# Mutating a minibinder against bacterial NAD(P)H dehydrogenase (quinone)

The target is a bacterial NAD(P)H dehydrogenase (quinone).

Target sequence: MNVLIVYAHPESQSLNGSLKDFAVSHLQAAGHNVQISDLYAMQWKAALDAGDNTEPSPGPFQPSQDSQRAYQNGTQSHDIAAEQEKLQWADTVIFQFPLWWFSMPAIMKGWVERVYAYGFAYGVGEHSDTHWGDRYGEGKMAGKRAMLMVTTGGWEPHYSARGINGPIDELLFPIHHGILHYPGFSVLPPLVFYRTGRMDETRYAQICAEMSHRLDTLESATPISFRQQNGGDYAIPSLILKPEIAPEKNGFAAHLK

Starting binder: MSDEEQIELAVLNFRVKKLYHEEMGKEGRTPEAFLKFAREYVEKNEPDDIVRAYMKYVTSLVQ

Modelled complex:
């Protein structure tokens, strides 16, 4: 299958760099085609601005509307268009990054903001009394799978159900649901490596073994059971869960089946 | 190549990278310099079949 790795770490000799190298080697040995977006090596422009359109409008910059026009007219900057071609090519997308300040690195967030153009990642599909655009389970990424591979120096109990940093599932929810499920990906369970400080050969071998197992199951793994926006669980146009759907749940947990 | 063999080569490369960083410092870090260091290290310290497998593995990562 075609696998895209979107990877963010400034040091190629880091643990993250070594894990990216192992993942590429393992996937290629298994017969996959692999592409990499090594964001730091690419010197990826992280800040969305008017320069993302080669033919800017004469009025004030309007990020969504200008993104829509550039996508429709083929006037996006070449780096954005090239990443969209990688996304279209991919059957599975892996986002690999250290958990910096409770989220993805700024450069990777910048990749999402610039690449996720209006008409490509949002603003897709029709609106009616029974359908409110192609999103949250539908959209141009439909039929593709996505997974997070995350490292943290922090200790696993700190990210547990009563851990001071917040549960890892809740920290990752905006990425899984808002960045991956939203444009149509089937979202695989994340792979999270804790306590990545002083790494030794025994620990590194264990991490590689866990990674190889997860990479061997990219096609067969059961996705996280998110609700489909247009699947009947949500009232339209409010997109609030119908009263009979999970009436005892609120917050992020209510959007899991 | 089995998953266990791949992991063994990855662990060897983890070791070589660590030693390279400790000896080379910050300057002179190029793919060519790393490959030279890596070959010299594994030729001295590993059996010939491991040297061949490792050099094939690490060369694929650099390119």
């Amino acid at each position: 299958m075609n696998v895209l790795i979107v990877y963010a770490h400034p040091e190629s000799q880091s643990l993250n760099g070594s894990l990216k190298d192992f993942a590429v080697s393992h996937l290629q040995a298994a017969g996959h085609n692999v592409q990499i977006s090594d964001l730091y090596a690419m010197q990826w422009k992280a800040a969305l601005d008017a320069g993302d359109n080669t033919e800017p409008s004469p009025g004030p910059f309007q990020p969504s509307q200008d993104s829509q026009r550039a996508y429709q007219n083929g006037t996006q900057s070449h780096d954005i268009a090239a990443e969209q071609e990688k996304l279209q090519w991919a059957d599975t997308v892996i986002f690999q990054f250290p958990l910096w300040w409770f989220s993805m690195p700024a450069i990777m967030k910048g990749w999402v903001e610039r690449v996720y153009a209006y008409g490509f990642a949002y603003g897709v599909g029709e609106h009616s009394d029974t359908h409110w655009g192609d999103r949250y389970g539908e959209g141009k990424m439909a039929g593709k799978r996505a997974m997070l591979m995350v490292t943290t120096g922090g200790w696993e109990p700190h990210y547990s159900a009563r851990g001071i940093n917040g549960p890892i599932d809740e920290l990752l929810f905006p990425i899984h649901h808002g960045i991956l499920h939203y444009p149509g990906f089937s979202v695989l369970p994340p792979l999270v490596f804790y306590r990545t400080g002083r790494m030794d050969e025994t620990r590194y071998a264990q991490i590689c073994a866990e990674m190889s197992h997860r990479l061997d199951t990219l096609e067969s793994a059961t996705p996280i059971s998110f609700r489909q926006q247009n699947g009947g669980d949500y009232a339209i146009p409010s997109l609030i869960l119908k009263p009979e759907i999970a009436p005892e749940k609120n917050g992020f947990a209510a959007h899991l089946k | 190549m089995s998953d266990e063999e791949q992991i063994e080569l990855a662990v060897l490369n983890f070791r070589v990278k660590k030693l390279y960083h400790e000896e080379m410092g910050k300057e002179g870090r190029t793919p060519e310099a790393f490959l030279k260091f890596a070959r010299e290290y594994v030729e001295k310290n590993e059996p010939d079949d491991i040297v061949r497998a490792y050099m094939k593995y690490v060369t694929s990562l650099v390119q």

Every structure here is predicted, and every outcome is computed from the modelled interface rather than measured.

## F14L

In the starting design, which is the first reference, binder F14 rests against target M199, D200, E201 and Y204. What happens when it becomes leucine?

The mutation is predicted to be tolerated, and the reference is unchanged. L14 keeps only the packing against target Y204, which suggests that this hydrophobic contact is the one that matters most here.

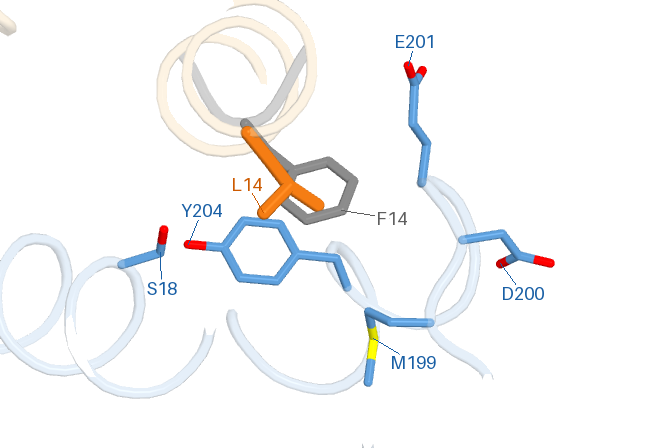
F14L, with the old side chain in gray, the new one in orange, and target S18, M199, D200, E201 and Y204 in blue. In every panel, a dashed line is a polar contact in that particular model; a bond that most other predictions lack is treated as absent in the text.

## V11N

Binder V11, on the first helix, sits against target E201 and A205. How does asparagine fare there?

It is predicted to be damaging. The binder cannot be placed reliably, so new contacts are unknown. A polar amide may be a poor substitute for valine's nonpolar surface.

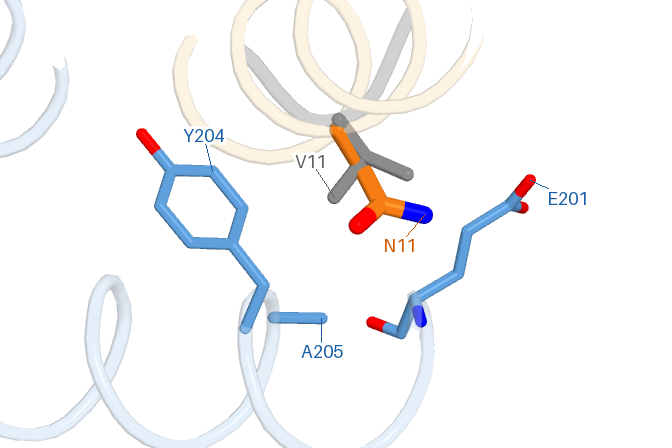
V11N beside target E201, Y204 and A205.

## I7A, V11I and H21K

Binder I7 nestles among target F22, A205, C208 and A209, while V11 meets target E201 and A205, and H21 meets target Q13. What follows from alanine, isoleucine and lysine, respectively?

This variant is predicted to be severely damaging, with no dependable binding geometry. Shrinking I7 plausibly empties a hydrophobic patch, although its effect is not isolated.

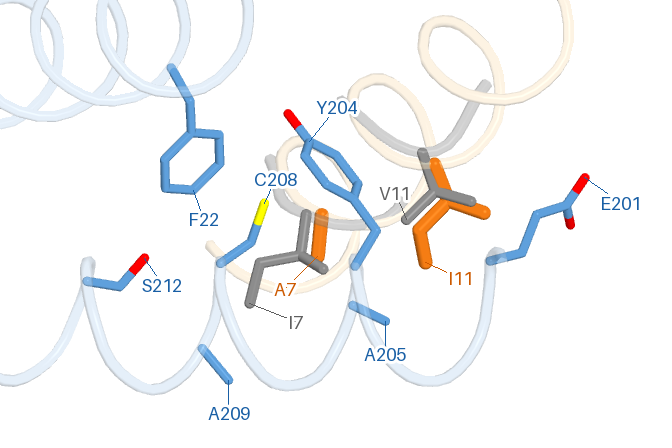
I7A and V11I near target F22, E201, A205, C208 and A209.

## V11I

What does V11I do alone, adding a carbon against target E201 and A205?

Even this conservative mutation is predicted to be damaging, and the binder's placement is uncertain. Valine's compact shape may fit better. The loss is smaller than in the preceding variant, implying that I7A, H21K or both add harm there.

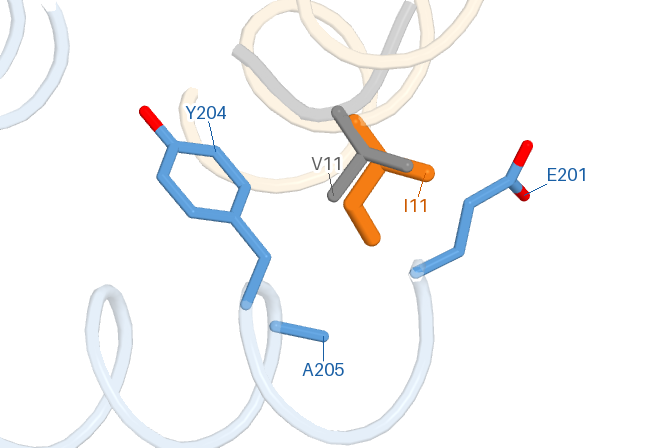
V11I beside target E201, Y204 and A205.

## A10L, V11G and R29S

Binder A10 lies against target F22, V11 against target E201 and A205, and loop residue R29 grazes target E11. What if they become leucine, glycine and serine?

Together they are predicted to be highly damaging, and no trustworthy complex emerges. Leucine may crowd target F22, while glycine removes packing and tends to destabilize helices.

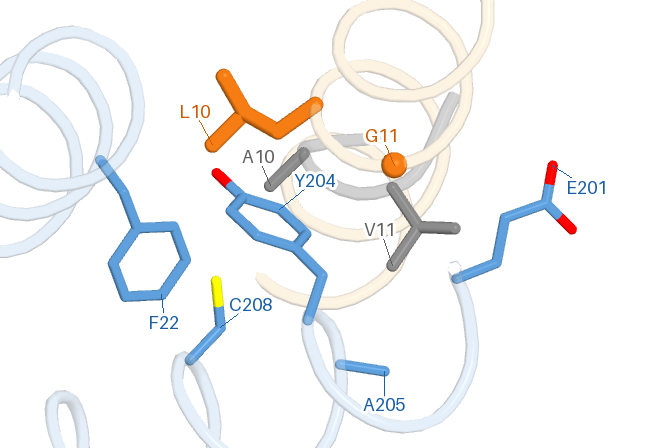
A10L and V11G near target F22, E201, Y204, A205 and C208.

## Q6A, V11R and F14W

Binder Q6 hydrogen-bonds to target H26, and V11 and F14 cover the target surface around E201. How do alanine, arginine and tryptophan compare?

The combination is predicted to be damaging. R11 still meets target E201 and A205, and W14 lies against target L15, M199, E201 and Y204. However, A6 loses the hydrogen bond and only brushes target F22, and binder Y57 leaves target S25. The bulkier residues may shift the binder.

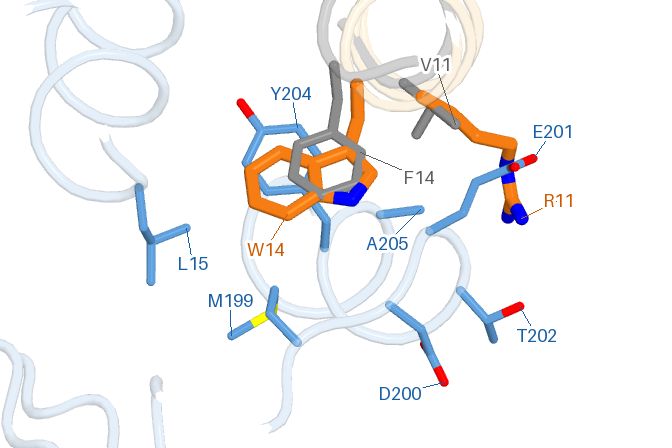
V11R and F14W among target L15, M199, E201, Y204 and A205.

## A10S, F14S and Y20F

Binder A10 contacts target F22, F14 contacts target Y204 and its neighbors, and Y20 skims target Q13. What comes of serines at 10 and 14 with phenylalanine at 20?

The result is predicted to be severely damaging, leaving the binding mode unresolved. Small polar serines probably offer the target's aromatic rings too little nonpolar surface, though Y20F could contribute.

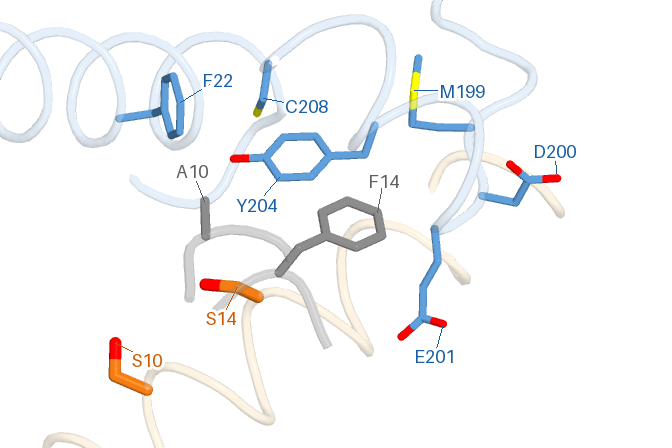
A10S and F14S near target F22, M199, E201 and Y204.

## K17S, R29I and L61M

Binder K17 hydrogen-bonds to target S18 and forms a salt bridge with target D21. L61, on the binder's third helix, also meets D21, and R29 lightly touches target E11. What is the effect of mutating all three?

It is predicted to be damaging, without a reliable complex to inspect. Serine cannot replace lysine's charge, which is one possible cause.

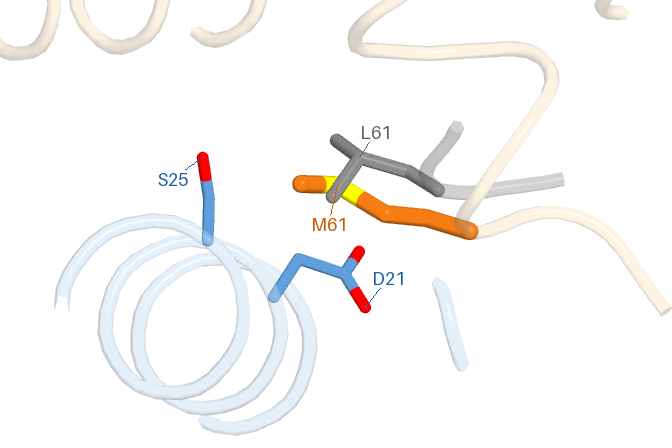
L61M beside target D21 and S25.

## V11H, H21N and R29N

Histidine replaces binder V11 against target E201 and A205, and asparagines replace H21, against target Q13, and R29, near target E11. How does this variant fare?

These mutations are predicted to be strongly damaging, and their contacts cannot be assigned. A polar ring may suit position 11 poorly, but the asparagines could share responsibility.

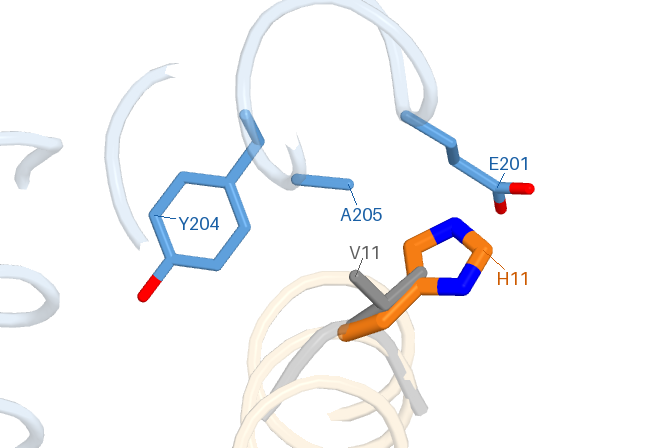
V11H beside target E201, Y204 and A205.

## I7F

Binder I7 occupies the patch formed by target F22, A205, C208 and A209. What does phenylalanine do there?

On its own, it is predicted to be severely damaging. No convincing placement is found, perhaps because the rigid ring is too bulky for a space that accommodates isoleucine.

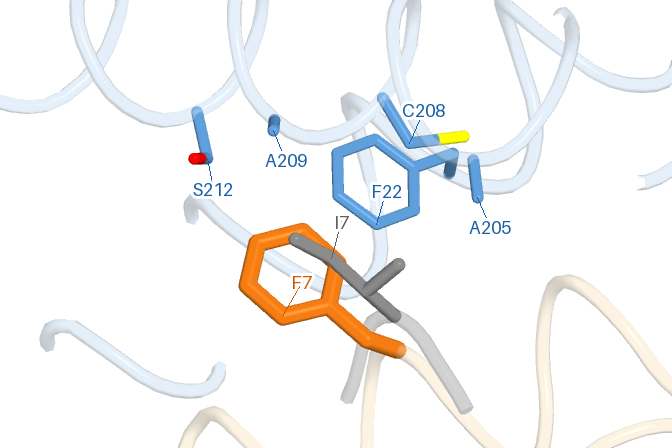
I7F among target F22, A205, C208, A209 and S212.

## D3N, Q6R and K17R

Binder D3 lies near the similarly charged target D216, Q6 hydrogen-bonds to target H26, and K17 engages target S18 and D21. What happens with asparagine at 3 and arginines at 6 and 17?

The variant is predicted to be advantageous and becomes the reference. N3 hydrogen-bonds to target H26 and S212, R6 leans on target A29, and R17 only grazes target Q13, S18 and D21. Trading charge repulsion for hydrogen bonds may explain the gain, although no mutation is tested alone.

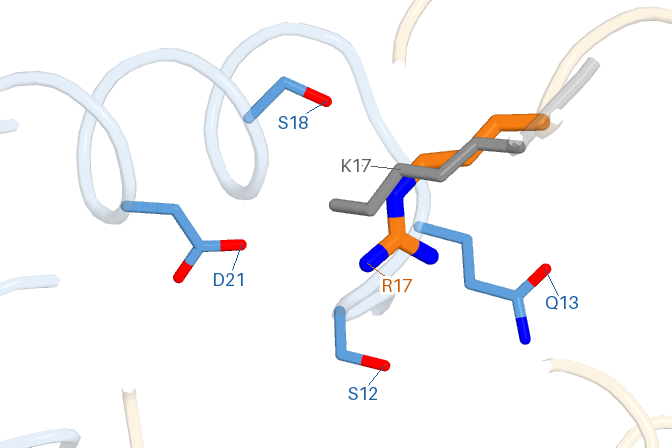
K17R near target S12, Q13, S18 and D21.

## E27L, K36A and V62Y

Binder E27, K36 and V62, on the first, second and third helices, make no consistent contact with the target. Do leucine, alanine and tyrosine change anything?

They are jointly predicted to be advantageous, and all enter the reference. L27 and A36 still lack stable target contacts, Y62 brushes target Q13, and binder R17 gains hydrogen bonds to target Q13 and S18. The benefit may be indirect, through better seating of R17.

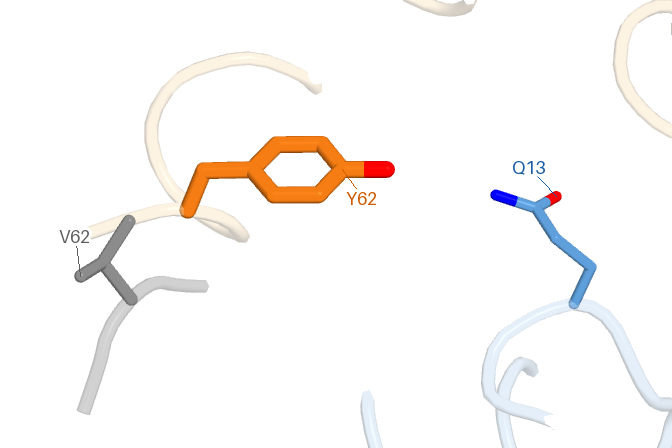
V62Y near target Q13.

## I50T

Binder I50, on the third helix, has no persistent target contact. What if it becomes threonine?

Threonine is predicted to be tolerated, but is not carried forward. It does not engage the target either, which probably explains why little changes.

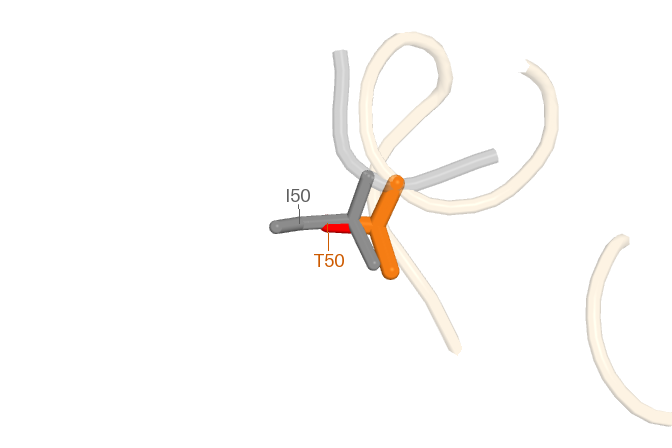
I50T, with no target residue close enough to draw.

## H21R

Binder H21 rests against Q13 in a target loop. How does arginine compare?

Arginine is predicted to be advantageous and joins the reference. It keeps that packing and hydrogen-bonds to the backbone of target Q13, while binder F34 also settles against Q13. Its longer reach likely brings a donor to the backbone carbonyl.

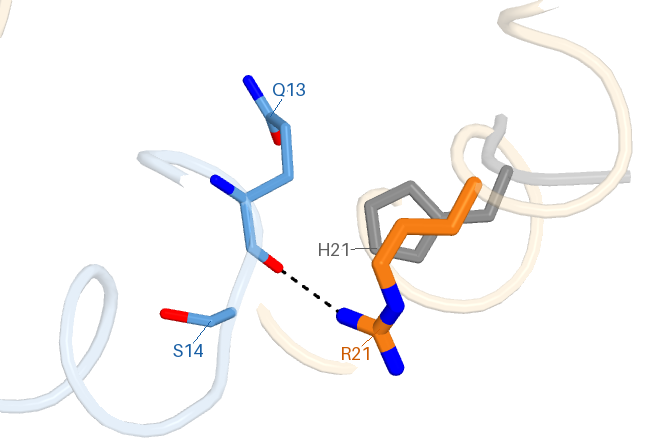
H21R beside target Q13 and S14.

## Y20R

Binder Y20 now lies against target Q13 as well. What does arginine do at this position?

Here it is predicted to be severely damaging, so the reference keeps tyrosine. The complex is too uncertain to read. The ring may support packing around target Q13, and another positive charge beside binder R17 and R21 may be unfavorable.

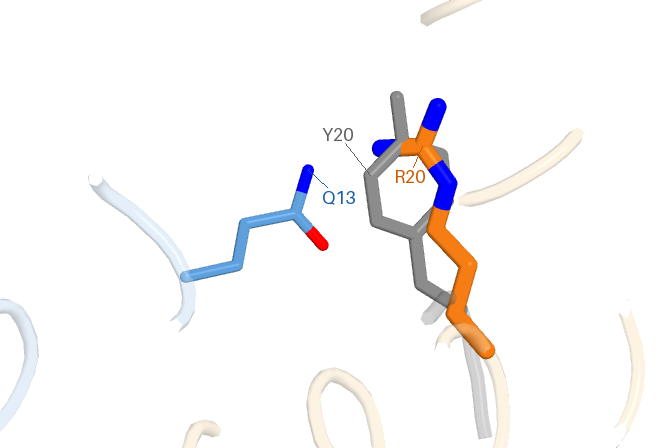
Y20R beside target Q13.

## What this target wants from a binder

The best design carries D3N, Q6R, K17R, H21R, E27L, K36A and V62Y, and its predicted interface is far better than the starting one.

Final binder: MSNEERIELAVLNFRVRKLYREEMGKLGRTPEAFLAFAREYVEKNEPDDIVRAYMKYVTSLYQ

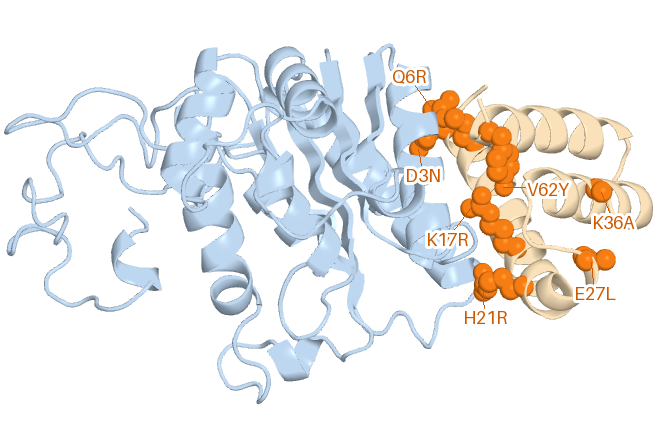
The final complex, with the target pale blue, the binder pale orange and the mutated side chains as orange spheres.

The predictions favor a closely fitted nonpolar face on the binder's first helix: I7 and A10 against target F22, V11 against target A205, and phenylalanine or leucine at 14 against target Y204.

Around that face, they favor a neutral hydrogen-bonding residue at binder position 3, and positive charges at 15, 17 and 29 to pair with target E201, D21 and E11. In the best model, target Q13 is surrounded by packing from binder Y20 and F34 and hydrogen bonds from R17, R21 and Y62.

The predictions argue against phenylalanine at binder position 7, replacing V11, and arginine at 20. Small residues at 7 and 14 also look unfavorable, although that evidence comes only from combined mutations.